Scientist: The target is Cx9C motif-containing protein 4, mitochondrial, from leotiomyceta: MPTNSLHIDVEAKPPCHPRACAIQDCLARNNYSEAKCQDAVQALYQCCQAFYQRHGNEASSPSCPQPSMLRLKLKQQDEAR

The starting nanobody, numbered sequentially along its chain, is: QVQLVESGGGLVRPGGSLRLSCAASGSSGMIINMGWYRQAPGKQRELVARINFEGGTDYADSVKGRFTISRDNAKNAVYLQMNSLKPEDTAVYYCNAIIVELRLRNYWGQGTQVTVSS

The two are predicted to dock like this:
């Protein structure tokens, strides 16, 4: 879904912003049916995980949840698979 | 738990104006889209206006030029300014938000009645 590599999106301004844009683009393409855009959410959270790994948990981005919430979201996604 | 709370509905004469407000509470995720839909008795719910997280807007043809959607990201709020109201605008207006949580989630408010009548 994203056209950019992970390390490029981690360094975007704000960090991971292109993957938030990808979610919006998916919604627009699919008549705002959120069910068809769940892979784009996973892609955003993978970027957010890499962002915190590279820049530390004190860093922030408006496109990313807080680190503790991100760990919970990633754990819940793994359990749902 | 996310809740969307609408306000600003009411009874107004043709040609009048109303301003609808909706605030999202309990959100822990990015609100990627907010909007207003409406449903008149016996009709399907239809889009009125939507606004994305970057400020891009989309309007139903029937309201273009009369209605304006806007958003306050600090308050997680969306507004609908409705001018030049017509009897055919009579409906229940529902706030909508699409929020990035564990998954992409779609939320709806309880609705607020707008009645345009002499």
């Amino acid at each position: 879904m994203p056209t950019n590599s992970l390390h490029i999106d981690v360094e975007a301004k704000p960090p991971c912003h292109p993957r938030a844009c990808a979610i919006q683009d998916c919604l627009a393409r699919n008549n705002y049916s959120e069910a068809k855009c769940q892979d784009a959410v996973q892609a955003l959270y993978q970027c957010c995980q890499a962002f915190y790994q590279r820049h530390g948990n004190e860093a922030s981005s408006p496109s990313c949840p807080q680190p503790s919430m991100l760990r919970l979201k990633l754990k819940q996604q793994d359990e749902a698979r | 738990q996310v809740q969307l709370v609408e306000s600003g509905g009411g009874l107004v004469r043709p040609g009048g104006s109303l301003r609808l407000s909706c605030a999202a509470s309990g959100s822990s995720g990015m609100i990627i889209n907010m909007g207003w839909y409406r449903q008149a008795p016996g009709k399907q719910r239809e889009l009125v206006a939507r606004i994305n997280f970057e400020g891009g807007t989309d309007y139903a043809d029937s309201v273009k030029g009369r209605f304006t959607i806007s958003r306050d990201n600090a308050k997680n709020a969306v507004y609908l300014q409705m001018n030049s109201l017509k009897p055919e605008d009579t409906a229940v207006y529902y706030c909508n938000a699409i929020i990035v949580e564990l998954r992409l989630r779609n939320y709806w408010g309880q609705g607020t009645q707008v009645t345009v009548s002499s």

Colleague: Nothing here is measured; all structures and effects on binding are a model's predictions.

Scientist: How does E54R compare with the starting design in affinity?

Colleague: It is predicted to match it closely. In the binder's CDR2, Glu54 hydrogen-bonds to target His17, while arginine rests against target Cys21 instead, apparently an even trade. The starting design remains the parent, the best so far and the one each swap is made on.

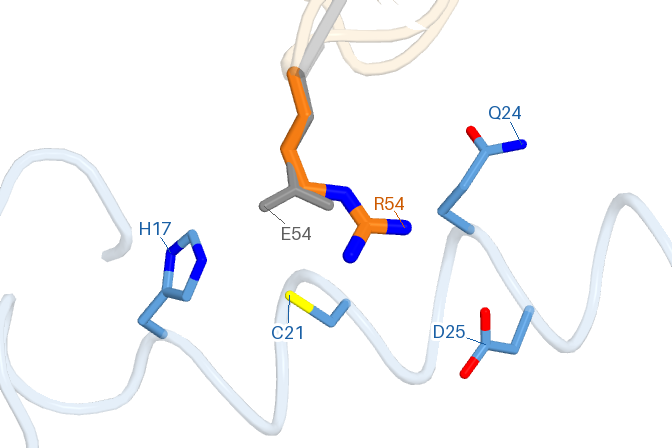
E54R near target His17, Cys21 and Asp25, with the old side chain gray, the new one orange and target residues blue. The close-ups each come from a single predicted structure, whose polar contacts are dashed; the description keeps to bonds found in a majority of the models.

Scientist: Would you expect R50W/E54D/L104E to loosen the binder's hold?

Colleague: Yes, the predicted hold loosens greatly, with no reliable pose. In the parent, Arg50 meets target Tyr32, Glu54 meets target His17, and CDR3's Leu104 lies against target Ile23, Leu27, Glu34 and Val41. A negative charge probably suits that largely greasy patch poorly, though the swaps aren't separated.

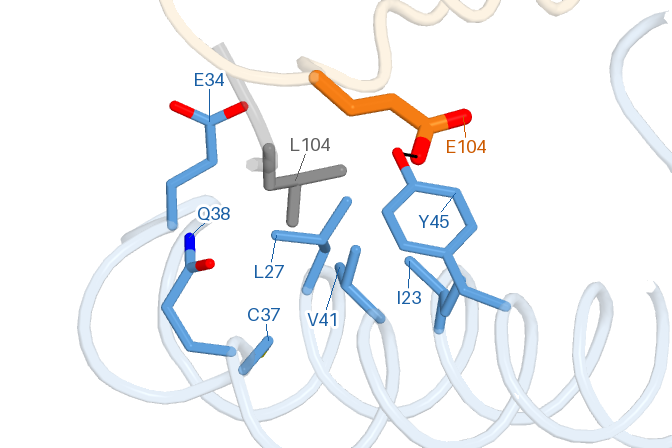
L104E among target Ile23, Leu27, Glu34 and Val41.

Scientist: I need a binder at least as good as the parent. Does S28Y/E101P/L102M clear that bar?

Colleague: No, it is predicted to fall far short and can't be placed with confidence. Binder Ser28 only grazes target Lys73, but the backbones of binder Glu101 and Leu102 hydrogen-bond to target Tyr45 and Gln77. Proline, rigid and lacking an amide hydrogen, may disturb that stretch of CDR3.

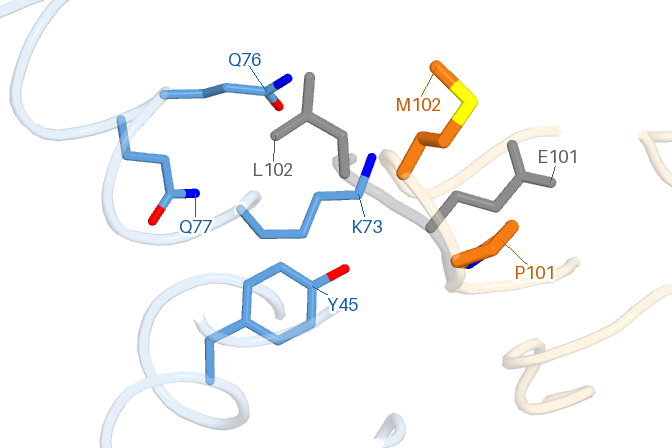
L102M and E101P beside target Tyr45, Lys73, Gln76 and Gln77.

Scientist: What happens to binding with N33L/R50I/N52H?

Colleague: Predicted binding decreases. Binder positions 33 and 50 still touch target Tyr32, and the leucine also reaches target Leu27. Binder His52 keeps asparagine's contact with target Gln24 and adds a hydrogen bond to Tyr32. Binder Ile98 loses that tyrosine, but the contacts don't clearly explain the decline.

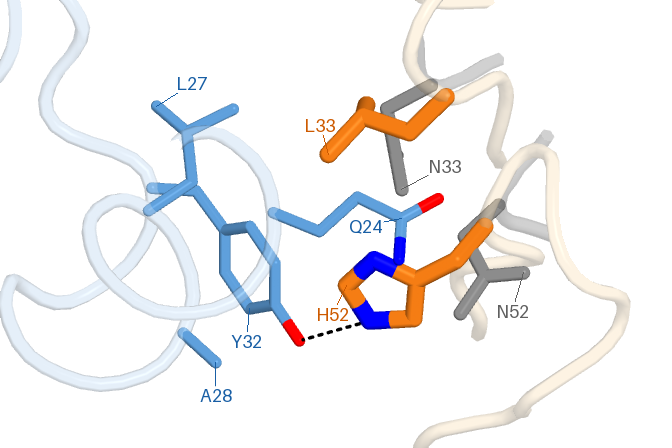
N33L and N52H with target Gln24, Leu27 and Tyr32.

Scientist: Which direction does affinity move with D58E?

Colleague: Nowhere much, in the prediction. The binder's Asp58 has no steady partner, and the longer glutamate only brushes target Tyr32. Keeping the same charge at the rim seems to matter little.

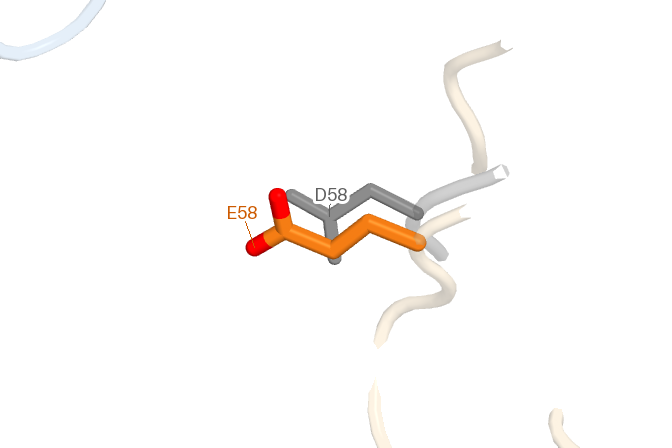
D58E, with no target residue near enough to draw.

Scientist: Is N106R likely to harm binding?

Colleague: No, it is predicted to be neutral. Binder Asn106 hydrogen-bonds to target Glu34; arginine makes a salt bridge there and bonds to the backbone of target Tyr32. Binder Ile98 loses its contact with that tyrosine, perhaps offsetting the gain. The parent stays.

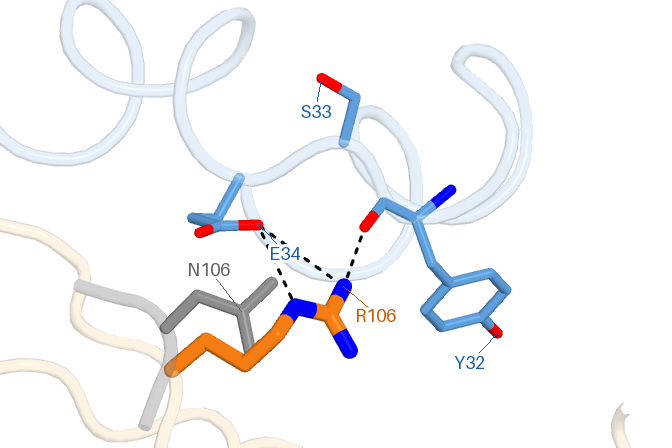
N106R next to target Tyr32, Ser33 and Glu34.

Scientist: How does M30L/E54D/G56S compare with the parent?

Colleague: Its computed affinity is about the same. In CDR1, position 30 shifts from target Ala20 to Ser63. The binder's shorter Asp54 loses target His17, and position 56 stays out of contact. New hydrogen bonds from binder Asn52 and Phe53 to target Gln24 may compensate.

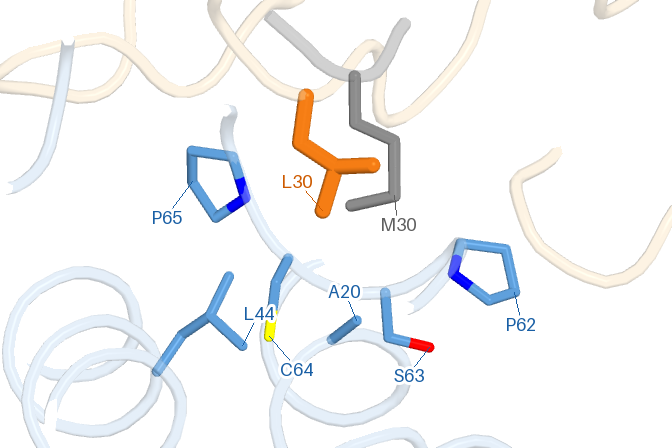
M30L near target Ala20, Pro62 and Ser63.

Scientist: Would I32V/L102G/R103G loosen the hold?

Colleague: Yes, the modelled hold loosens. Binder Val32 keeps target Ile23 and Gln24 and adds Leu27. The glycines, however, give up Leu102's packing against target Lys73, Gln76 and Gln77, and Arg103's against target Gln38. They may also leave CDR3 too flexible.

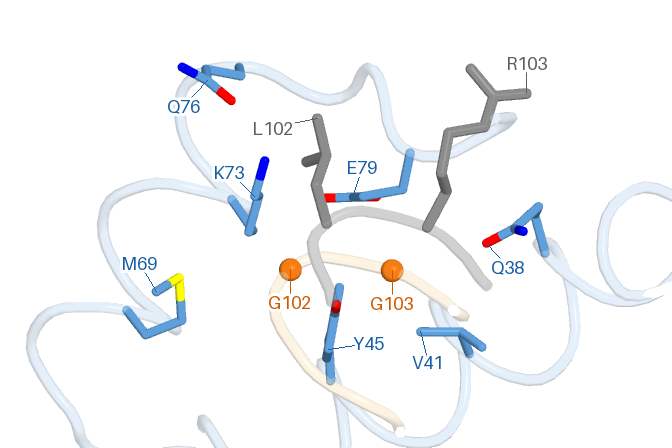
L102G and R103G with target Gln38, Tyr45, Lys73 and Gln76.

Scientist: Is I98R at least as good as the parent?

Colleague: No, it is predicted to fall short. Arginine keeps isoleucine's contacts with target Leu27 and Tyr32 and bonds to the latter's backbone, but binder Asn33, Phe53 and Leu104 lose some packing. A long, charged side chain may sit awkwardly on this hydrophobic surface.

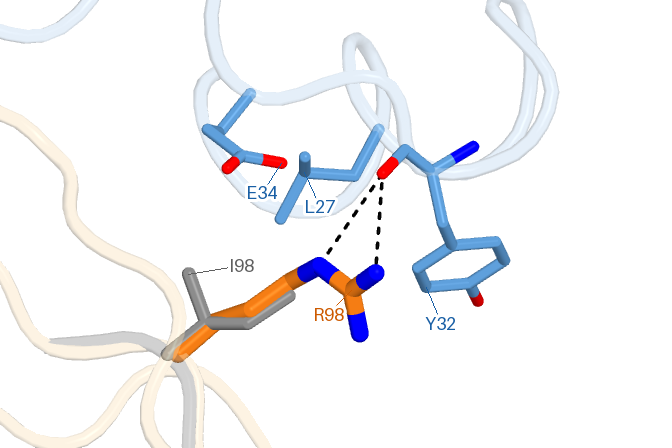
I98R beside target Leu27, Tyr32 and Glu34.

Scientist: If R103A is introduced, what happens to binding?

Colleague: Predicted binding stays put. Binder Arg103 leans on target Gln38, which alanine scarcely reaches, so the long side chain and its charge appear dispensable. The parent is still the starting design.

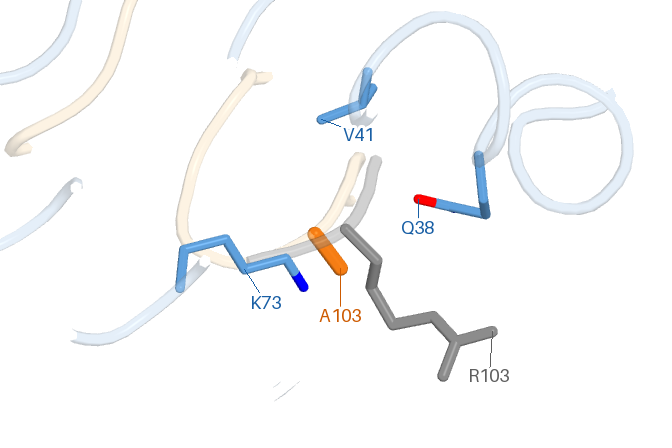
R103A near target Gln38, Val41 and Lys73.

Scientist: Which way does affinity move with S28D/E54R/I98F?

Colleague: Upward, in the prediction, and this becomes the parent. Binder Phe98 covers target Leu27 and Tyr32 as isoleucine does, and extends to Glu34. Binder Arg54 trades target His17 for Cys21 and a salt bridge with Asp25, while position 28 grazes target Met69 instead of Lys73. E54R alone is neutral, which suggests the other swaps contribute, perhaps through the broader ring, but neither is isolated.

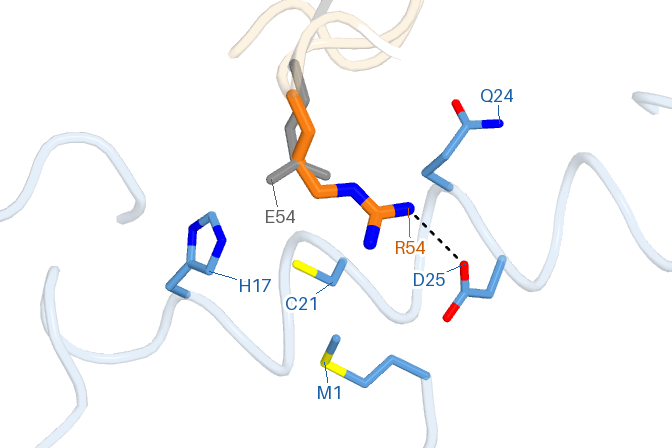
E54R with target His17, Cys21, Gln24 and Asp25.

Scientist: Is R50Y/N52Y/L104T likely to be harmful?

Colleague: Yes, it is predicted to be very harmful, and no dependable pose emerges. The parent's Arg50 and Asn52 touch target Tyr32 and Gln24, where tyrosines might crowd. Threonine, smaller and more polar than binder Leu104, may also fail to cover target Ile23 and Leu27.

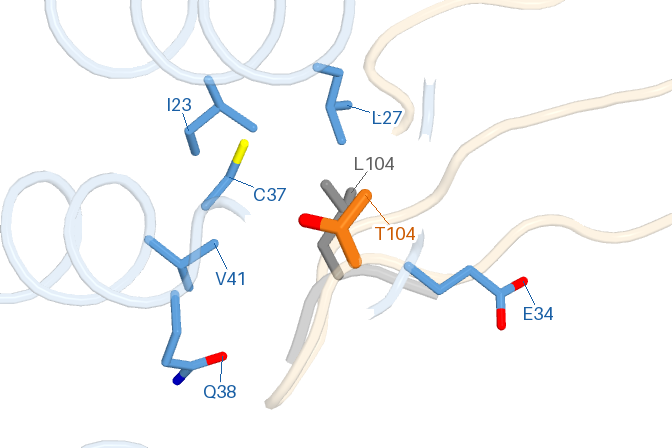
L104T among target Ile23, Leu27, Glu34 and Gln38.

Scientist: How does L102S compare with the parent in affinity?

Colleague: It is predicted to outperform it and is carried forward as the new parent. Serine keeps leucine's contacts with target Lys73 and Gln76 and recovers the backbone hydrogen bond to target Gln77, absent in the previous parent. Binder Phe53 and Val100 gain target Gln24 and Ile23, respectively. A small polar residue may let the loop settle better against these polar neighbours.

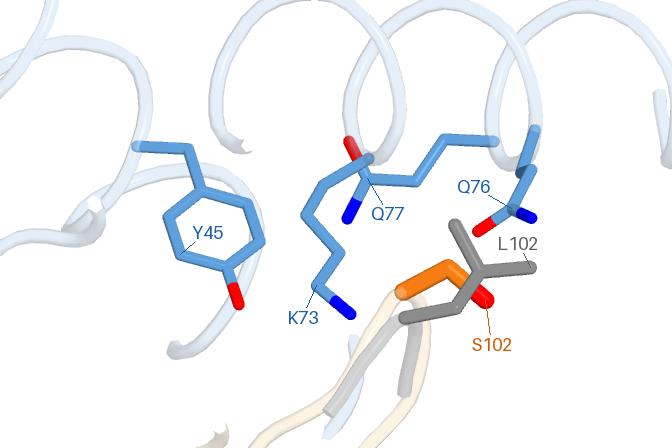
L102S beside target Lys73, Gln76 and Gln77.

Scientist: Would you expect R50Y/F53S/N106A to loosen the hold?

Colleague: Yes, the predicted hold is far looser. Binder Phe53 spans target His17, Ala20, Cys21 and Gln24, whereas serine offers only a hydrogen bond to Gln24. Position 50 still meets target Tyr32, and binder Ala106 nearly loses target Glu34. Removing the ring is a plausible cause, though it isn't tried alone.

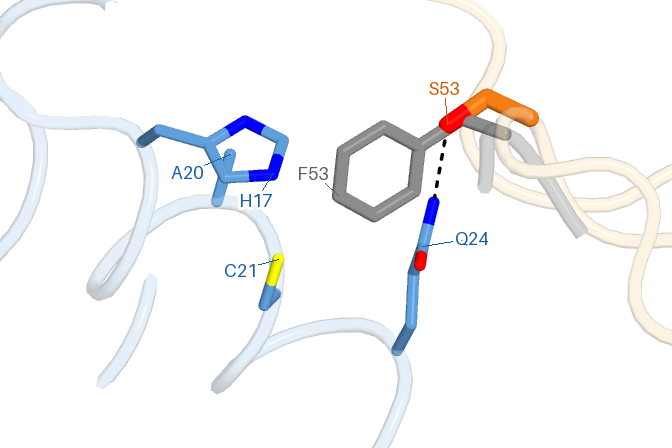
F53S with target His17, Ala20, Cys21 and Gln24.

Scientist: Does F53Y/S102K/R103T clear the bar set by the parent?

Colleague: No, its computed binding falls far short. Binder Tyr53 keeps the ring's contacts and adds a hydrogen bond to target Ser63. Binder Lys102 retains target Gln76 but loses Lys73 and Gln77, possibly through repulsion between the lysines, and binder Thr103 hardly reaches target Gln38. The blame can't be assigned to one swap.

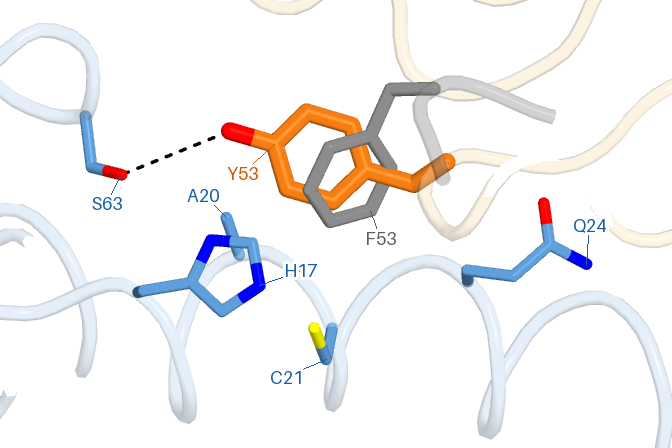
F53Y near target His17, Ala20, Cys21, Gln24 and Ser63.

Scientist: What happens to binding with R50Y/R54Y/L104D?

Colleague: Predicted binding drops sharply, leaving no trustworthy pose. The design replaces the arginines that meet target Tyr32 and Asp25, and puts an acid where leucine lies against target Ile23, Leu27 and Glu34. Losing a salt bridge and burying a charge could both hurt.

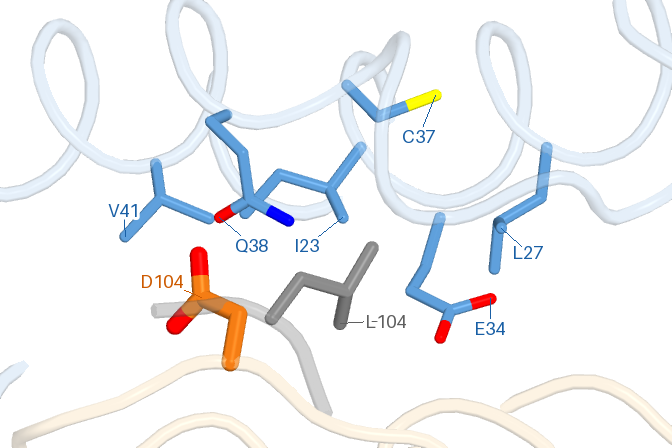
L104D, laid onto the parent's pose, with target Ile23, Leu27, Glu34 and Gln38.

Scientist: In which direction does L104Y move affinity?

Colleague: Steeply downward, according to the model. Tyrosine touches target Glu34, Gln38 and Val41 and hydrogen-bonds to Gln38, but loses leucine's contacts with target Ile23 and Leu27. As a lone swap, it suggests that this site needs leucine's shape and that a bulkier ring is no substitute.

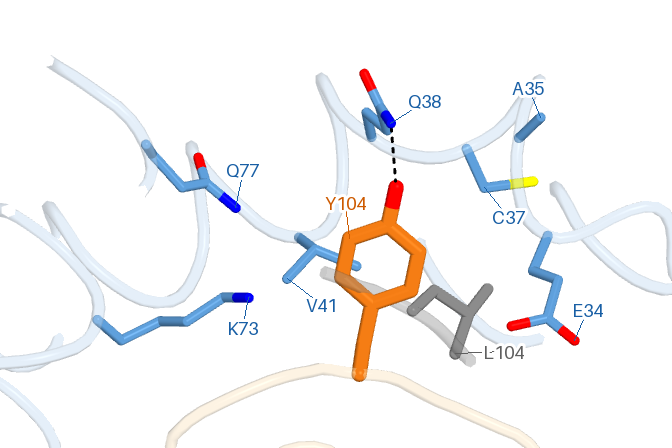
L104Y beside target Glu34, Gln38 and Val41.

Scientist: Is D28Y/R103G/L104S likely to hurt binding?

Colleague: Yes, the predicted harm is large. The current parent's Asp28 forms a salt bridge with target Lys73, which tyrosine exchanges for contacts with target Gln66 and Met69. Binder Gly103 leaves target Gln38, and binder Ser104 has no steady partner. That fits the other losses on replacing Leu104, although all three swaps may contribute.

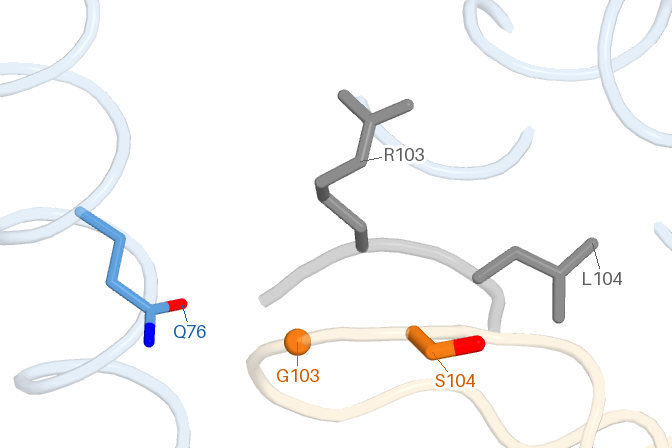
L104S and R103G near target Gln76, with the parent laid onto the new pose.

Scientist: How does S102P compare with the parent?

Colleague: It falls far short in predicted affinity. Proline touches target Lys73, Gln76 and Gln77 but lacks serine's backbone bond to Gln77. Its backbone bonds to target Tyr45, while binder Glu101 loses its own bond there. The rigid ring probably shifts the loop.

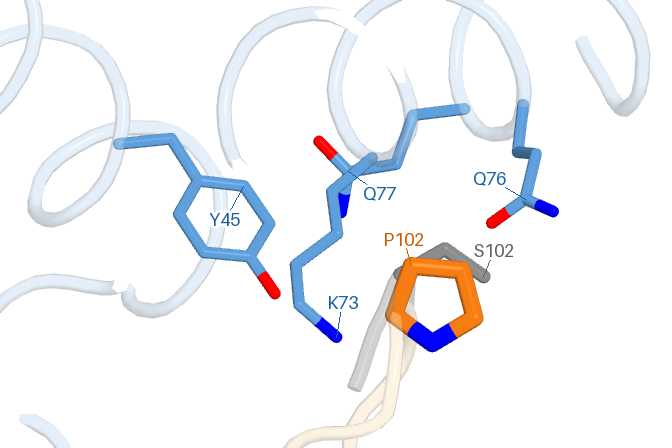
S102P with target Tyr45, Lys73, Gln76 and Gln77.

Scientist: Which design is best overall?

Colleague: The one carrying S28D/E54R/I98F/L102S, predicted to bind far better than the start, with a confidently modelled interface: QVQLVESGGGLVRPGGSLRLSCAASGSDGMIINMGWYRQAPGKQRELVARINFRGGTDYADSVKGRFTISRDNAKNAVYLQMNSLKPEDTAVYYCNAFIVESRLRNYWGQGTQVTVSS

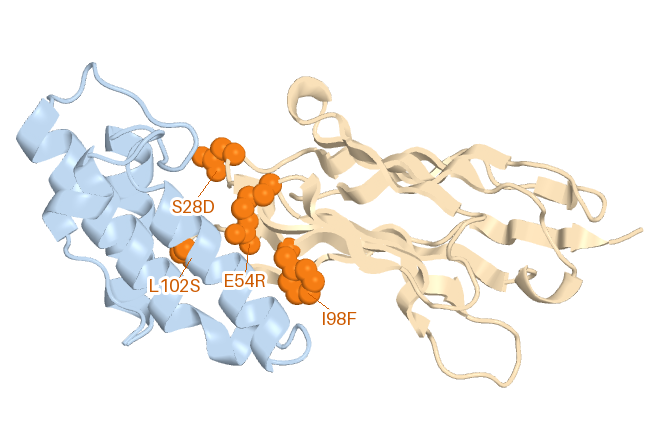
The final complex, target pale blue and binder pale orange, with side chains that differ from the start as orange spheres.

Scientist: What does this target want from a binder?

Colleague: The predictions favor well-fitted hydrophobic side chains against its helices. Binder Leu104 on target Ile23 and Leu27 is the clearest case, since every design replacing it fares far worse. The best design also sets Phe53 against target His17, Ala20, Cys21 and Gln24, Phe98 against target Leu27 and Tyr32, and Val100 against target Ile23, Val41 and Tyr45, though their separate worth is less certain.

In CDR3, the predictions favor a small polar serine at 102, with the backbone at 101 and 102 bonded to target Tyr45 and Gln77. At the edges, binder Asp28 and Arg54 pair with the opposite charges of target Lys73 and Asp25. Binder positions 54, 58, 103 and 106 tolerate the single swaps tried.

They disfavor charged, small polar or bulky replacements at 104, arginine at 98 and proline at 102. Judging from combined swaps only, proline at 101, paired glycines at 102 and 103, and losing the ring at 53 or the arginine at 50 also look risky. An added hydrogen bond is no guarantee of better predicted binding, especially when packing is lost.